Target, an Lcl C-terminal domain-containing protein from Alphaproteobacteria: MTGFRATFLAGLMTVTAFLATPALAQGTTHMARDHLVIDLRFGIEWLRCTVGQVWNGTTCVGDVVRLDHEQIAIAISQAGEQLGEGWRLPTLDELEGLLCKHCEKLSYSRPRAMIDSDIFPETVSEPYWTGQQNGLSRRHYFSVNFFNGWTYGRFLPTQPLAVRLVRDRK

Starting minibinder, 67 residues: LVEEVREKLRTADLTPEQKRRAEEFIEEAKEEGDEKGLRQLKKILPSKAASRLVDWFFRKRAAAKAR

In silico complex, binder last:
């Protein structure tokens, strides 16, 4: 007595209530305005492109520059003269606010940065500097890695990393 | 200020093409009275990242003119 029961699950996809909870996309708290992104949550403005790049009207173009903290001070001065004053490194909380942990990653051969690339195009999937010192190890500063969403607190300020500048709203 | 920037350019760690572009800029800035641009370049030129920061400096200026 051998009975094979092949249970074919006929997947009837019922599209019910997919709109029960509107996801507050990062795009509703971040408003791109040409080379700037307004951040309503923190009351700040981001430079839309990573340092080394410029906004061309459609996307960020140019090579990303990795800088240590001494070189970042020069980049901030340069941005102040050319893009308006008030630029600084973000705090840890501010930079973590750009993470999109539910954004879909591509395959390992094409990893996408954990950020809304419609708002922040051409973000590299690498650590980005914060200006926030590690209170438990005062020679170190925090960074946020857009490859995996991890915060790391043990880079010395002599480590070259990618940079996204921010300023307070007037 | 012009002479100070040229002195720093002479010893900067830049390619010949970057030095040519920087000389062009210095002459333009002199004629236009762009003291802020000259002071910015003066800060960049001694840096170990001079080559990369100077490219970003000119890229931002080009983007501003295109607007």
């Amino acid at each position: 007595m051998t009975g094979f029961r092949a249970t074919f699950l006929a997947g009837l996809m019922t599209v019910t209530a997919f709109l029960a909870t509107p996801a507050l996309a990062q795009g509703t708290t971040h408003m791109a305005r040409d080379h700037l992104v307004i951040d309503l949550r923190f009351g700040i403005e981001w430079l839309r492109c990573t340092v080394g790049q410029v906004w061309n009207g459609t996307t960020c173009v140019g090579d990303v520059v990795r800088l240590d903290h001494e070189q970042i001070a020069i980049a901030i001065s340069q941005a102040g003269e050319q893009l308006g004053e008030g630029w600084r490194l973000p705090t840890l909380d501010e930079l973590e606010g750009l993470l999109c942990k539910h954004c879909e990653k591509l395959s390992y051969s094409r990893p996408r940065a954990m950020i809304d690339s419609d708002i922040f195009p051409e973000t590299v999937s690498e650590p980005y500097w914060t200006g926030q010192q590690n209170g438990l190890s005062r020679r170190h500063y925090f960074s946020v890695n857009f490859f995996n969403g991890w915060t790391y607190g043990r880079f010395l300020p002599t480590q070259p990393l990618a940079v996204r500048l921010v300023r307070d709203r007037k | 200020l012009v002479e100070e920037v040229r002195e720093k350019l002479r010893t900067a760690d830049l390619t010949p093409e970057q030095k040519r572009r920087a000389e062009e800029f210095i002459e333009e800035a002199k004629e236009e009275g762009d003291e802020k641009g000259l002071r910015q370049l003066k800060k960049i030129l001694p840096s170990k990242a001079a080559s990369r920061l100077v490219d970003w400096f000119f890229r931002k200026r080009a983007a501003a003119k295109a607007r």

The site combined a helical stretch of the target, Q71 to L83, with loop residues between V51 and D68. The binder faced it with helices 3 and 4 and their connecting loop. All structures and binding changes were computed, with none measured experimentally. Each variant was built on the baseline, the best design up to that point.

## Variant 1: L53I

With L53I, the baseline remained by far the better predicted binder. Binder L53 had rested against target L67, I74 and A75, and the variant could not be placed reliably. Isoleucine is equally hydrophobic but branches closer to the backbone, which suggested that shape mattered here.

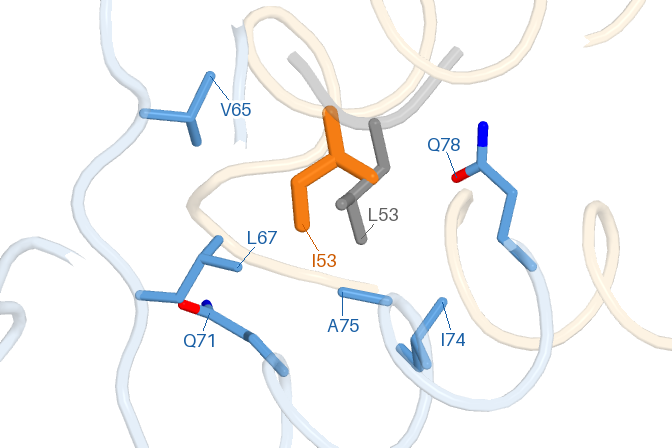
L53I near target L67, I74 and A75, with the old side chain gray, the new one orange and target residues blue. Only one of the repeated predictions is pictured each time, with dashes for its possible hydrogen bonds; the discussion ignores those that don't recur across predictions.

## Variant 2: I44S, K60S, R61H

Predicted binding after I44S, K60S and R61H was greatly reduced, and the pose became uncertain. Binder I44 had met target Q78, while K60 lay against target V54, Q78, Q82 and L83; R61 only grazed the site. The short serines probably gave up packing, though no replacement was isolated.

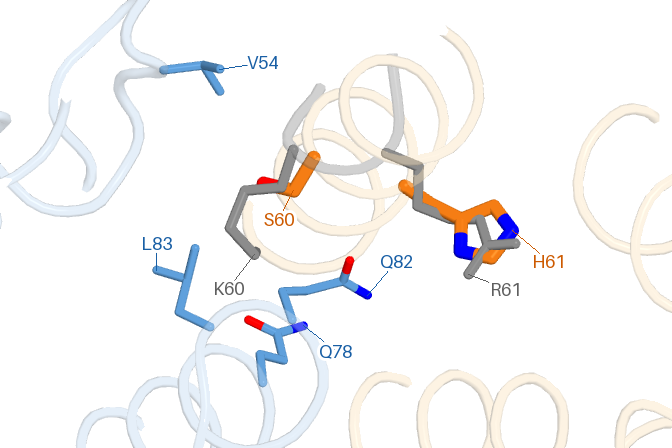
K60S and R61H beside target V54, Q78, Q82 and L83.

## Variant 3: I44A, A49G, F57A

Once I44A, A49G and F57A were in the sequence, predicted affinity was much lower. All three trimmed side chains that had touched the target helix, at Q78, Q71 and the Q78/Q82 pair respectively. The combined loss of surface may explain why no dependable complex emerged.

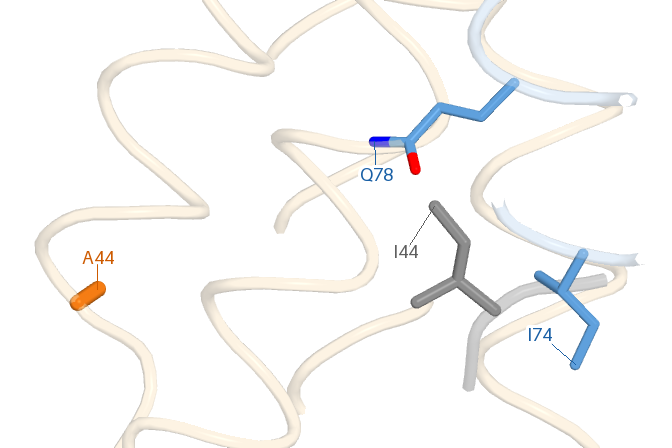
I44A near target I74 and Q78, overlaid on the baseline pose.

## Variant 4: L53R

L53R brought a large loss in modelled complex formation. No convincing pose was found, plausibly because a long, charged arginine suited the nonpolar patch of target L67, I74 and A75 poorly.

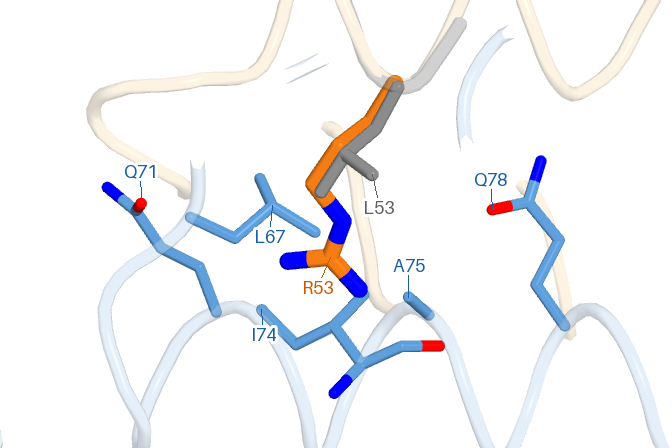
L53R near target L67, I74 and A75, overlaid on the baseline pose.

## Variant 5: L53K

The baseline was predicted to bind far better than L53K, whose placement was unresolved. Lysine is slimmer than arginine, but it likewise exchanged leucine's branched, oily tip for a charge that would probably be costly to bury.

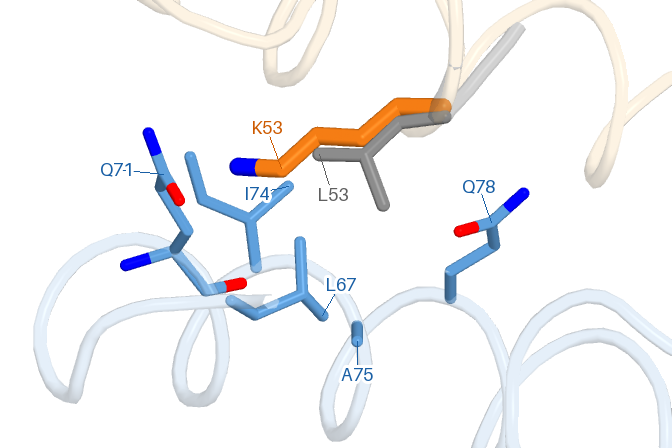
L53K near target L67, I74 and A75, overlaid on the baseline pose.

## Variant 6: S47R, K48M, K60M

Computed binding after S47R, K48M and K60M fell sharply. Binder S47 and K48 had only brushed the target near Q71, whereas K60 had given target Q82 a hydrogen bond that methionine's side chain cannot donate. Without a trustworthy pose, that loss could not be separated from a disturbance of the binder loop.

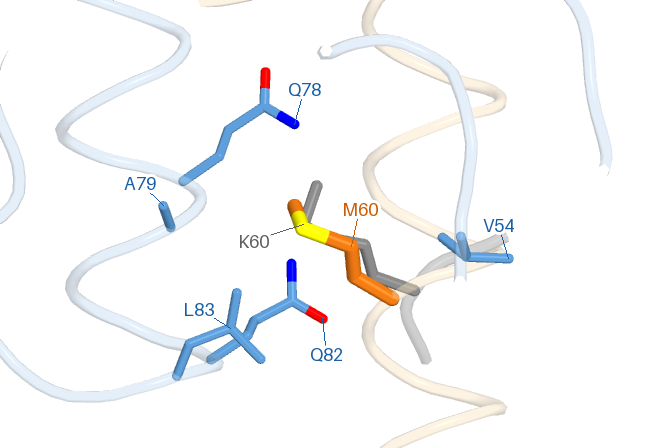
K60M beside target V54, Q78, Q82 and L83.

## Variant 7: F57S

With F57S in place, expected affinity was far lower, and the binder had no clear position. Its F57 ring had lain against target Q78 and Q82. Glutamines offer packing surface as well as hydrogen bonds, and serine was probably too small to cover it.

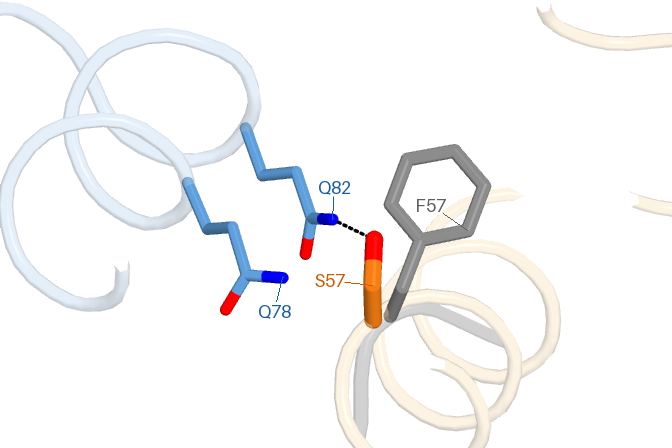
F57S beside target Q78 and Q82.

## Variant 8: W56A, F57S, R59H

W56A, F57S and R59H caused a large predicted loss in complex formation, leaving no reliable pose. Binder W56 had bridged the target's loop and helix, and R59 had hydrogen-bonded to the backbone of target G52. Since F57S was damaging alone, the cost of the other two remained unknown.

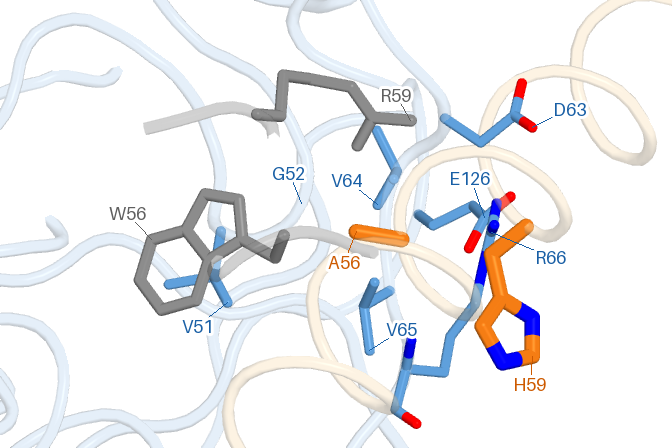
W56A and R59H near target V51, G52 and D63, overlaid on the baseline pose.

## Variant 9: A64L

A64L outperformed the baseline as a predicted binder. Alanine had made no lasting contact, whereas leucine reached target Q82, apparently extending the packing face of helix 4. Binder Q40, F57 and K60 also gained hydrogen bonds with target Q78. This variant became the baseline.

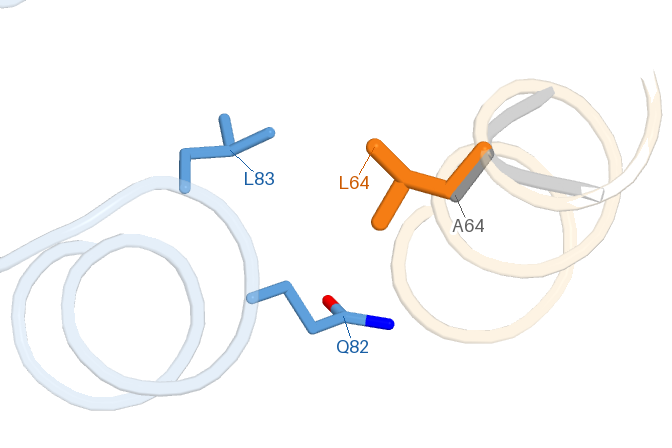
A64L beside target Q82 and L83.

## Variant 10: F57L, K60R, L64F

Modelled binding after F57L, K60R and L64F was greatly reduced. Binder L57 only skimmed target Q78 and Q82, R60 kept its bond to target Q82 but lost Q78, and F64 made no stable contact. Packing along the target helix seemed to have thinned at all three positions.

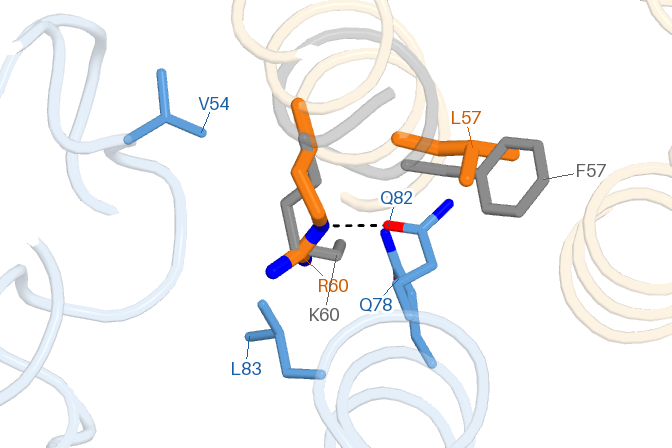
K60R and F57L beside target V54, Q78, Q82 and L83.

## Variant 11: Q40S, A49N, R59D

Once Q40S, A49N and R59D were introduced, predicted affinity was lower. Binder S40 lacked glutamine's hydrogen bonds to target S77 and Q78, and N49 scarcely met target Q71. Binder D59 still touched target V54 but lost the bond to the G52 backbone. The missing bonds were a plausible shared cause.

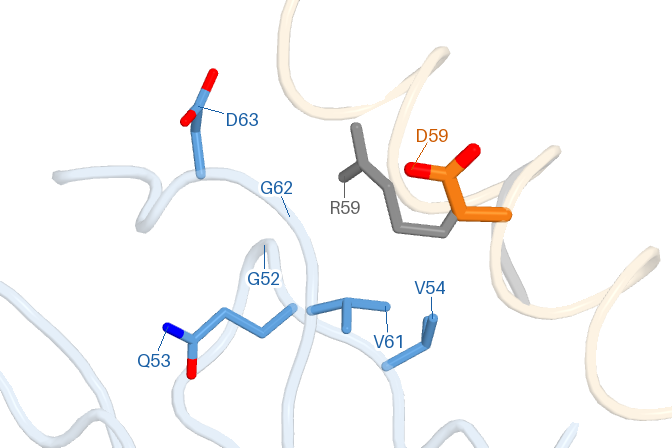
R59D beside target G52, V54 and G62.

## Variant 12: K36Y

K36Y produced a large loss in computed complex formation, with no credible pose. Binder K36 had lain against target E81, so a bulky, neutral ring may have removed a helpful charge attraction or crowded this edge.

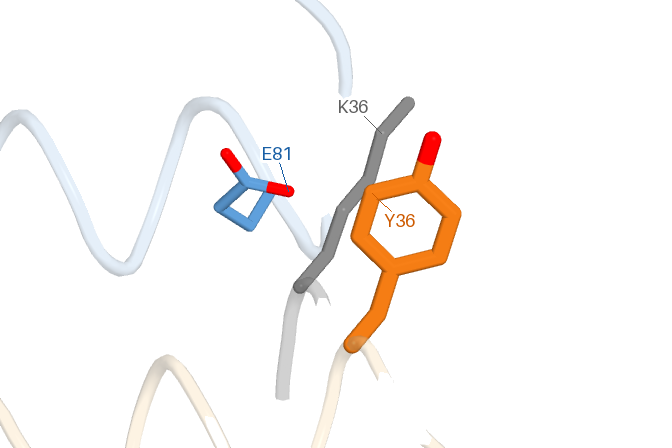
K36Y beside target E81.

## Variant 13: Q40M

Q40M was predicted to bind better than the baseline. Glutamine had hydrogen-bonded to target S77 and the Q78 backbone; methionine instead packed against both and kept the contact with target E81. A flexible, nonpolar chain apparently fitted this polar surface better. Q40M joined A64L in the baseline.

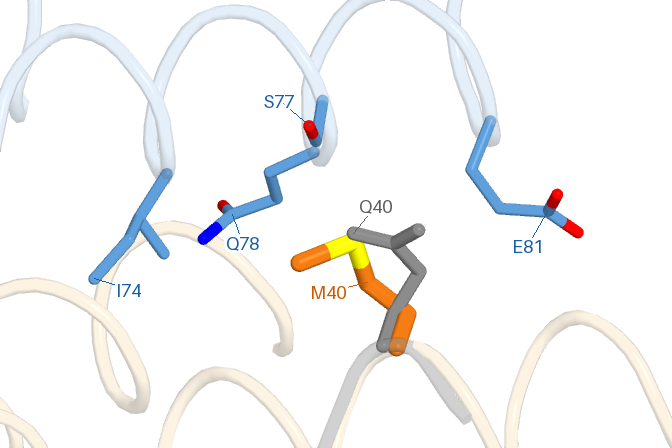
Q40M beside target S77, Q78 and E81.

## Variant 14: K36R, L53Y, L64I

Predicted binding after K36R, L53Y and L64I dropped steeply, and the pose was unresolved. The original side chains had met target E81, L67/I74 and Q82/L83, respectively. Earlier results at binder position 53 made the bulky tyrosine the leading suspect, although it was not tested alone.

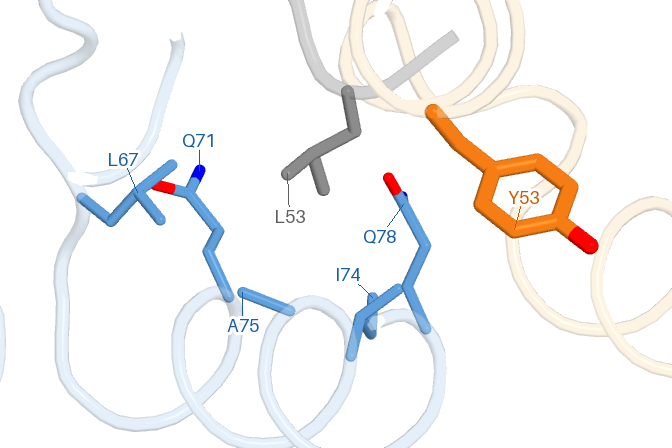
L53Y near target L67, I74 and A75, overlaid on the baseline pose.

## Variant 15: L53Y, W56M, K60R

With L53Y, W56M and K60R in the sequence, expected affinity was much lower, and placement was again doubtful. Binder W56 had spanned target V51, G52, A75 and Q78 and hydrogen-bonded to the Q53 backbone. Methionine offers neither the broad ring nor its donor, but the other replacements could also have contributed.

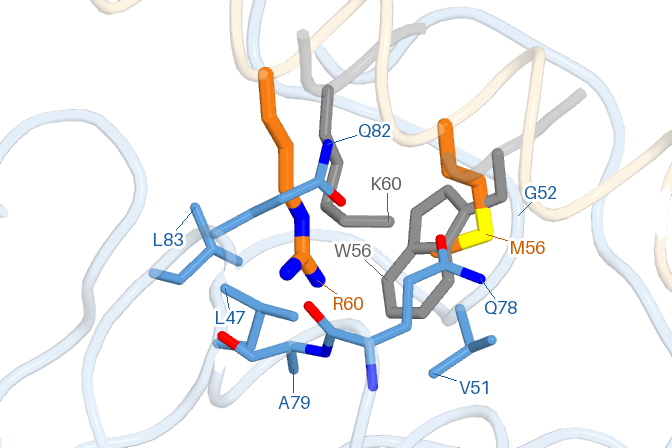
W56M and K60R near target V51, G52, Q78 and Q82, overlaid on the baseline pose.

## Variant 16: E27K, A49G, K60I

E27K, A49G and K60I gave a predicted gain in complex formation, and all three entered the baseline. Binder I60 kept packing against target Q82 and L83, while losing lysine's hydrogen bond and its contact with target V54. Binder G49 hardly touched target Q71, but neighbouring K48 gained a backbone hydrogen bond to it and a salt bridge to target D68.

Glycine may have let the loop resettle, offsetting contacts lost by binder R52, L53 and L64. Binder K27 made no persistent contact, and no single replacement could be credited.

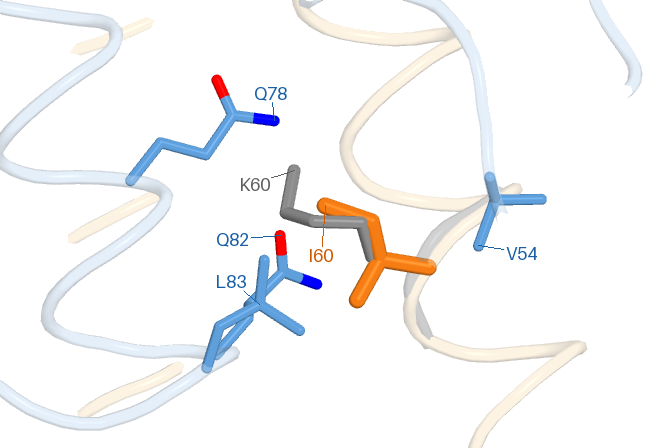
K60I beside target V54, Q78, Q82 and L83.

## Variant 17: W56L

Against W56L, the baseline was much the better predicted binder, and the variant found no secure pose. Leucine preserved hydrophobicity but lacked tryptophan's breadth and its ring donor for the backbone of target Q53. Either could have been needed to bridge the target's loop and helix.

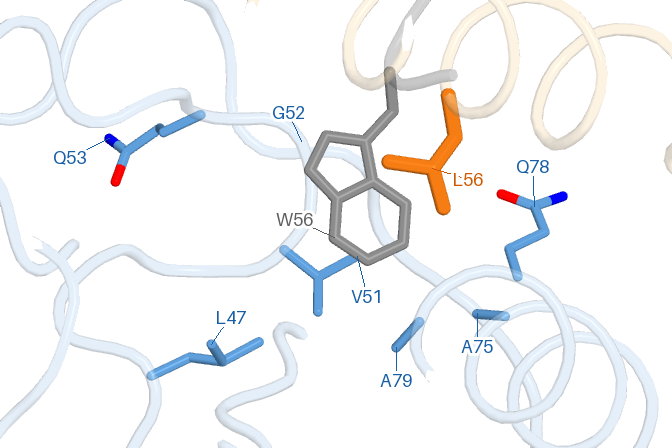
W56L among target V51, G52, Q53, A75 and Q78.

## Variant 18: K43P

Modelled binding after K43P was greatly reduced. Proline lost lysine's hydrogen bond to target S77, while binder M40 parted from that serine and binder K36 from target E81. Proline probably distorted helix 3, outweighing new contacts made by binder R52 and L53.

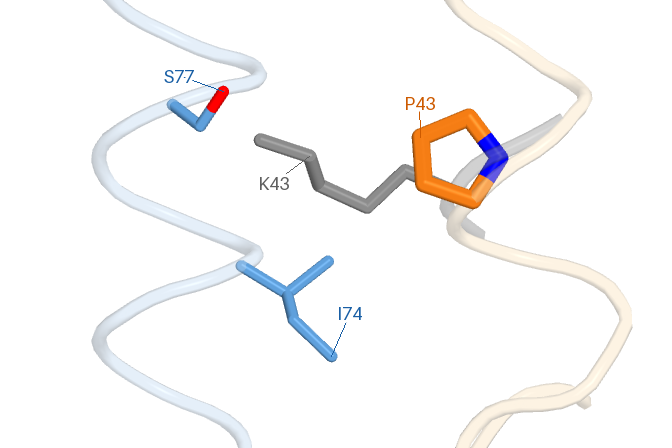
K43P beside target I74 and S77.

## The final design and what the target favored

Variant 16 was the best overall, carrying E27K, Q40M, A49G, K60I and A64L. It was predicted to bind far better than the starting design, with a confidently modelled interface.

Final sequence: LVEEVREKLRTADLTPEQKRRAEEFIKEAKEEGDEKGLRMLKKILPSKGASRLVDWFFRIRAALKAR

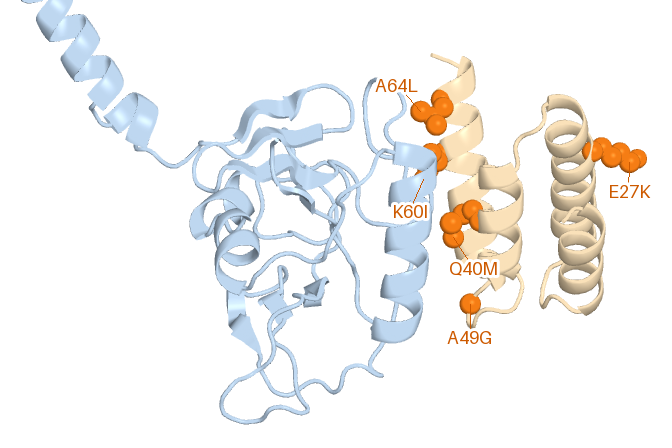
The final complex, with the target pale blue, the binder pale orange and side chains changed from the start as orange spheres.

The predictions favored a closely fitted hydrophobic face on binder helix 4: leucine at 53 against target I74, tryptophan at 56 between the target's loop and helix, and phenylalanine at 57 across target Q78 and Q82. Single replacements also supported methionine at binder position 40, leucine at 64 and lysine at 36. Support for arginine at 59, isoleucine at 60 and glycine at 49, beside the K48 salt bridge, came only from combined changes.

The predictions disfavored charge or altered branching at binder position 53, smaller side chains at 56 and 57, tyrosine at 36 and proline at 43. They favored keeping the central side chains and helices intact while adding nonpolar packing around them, even against the target's polar residues.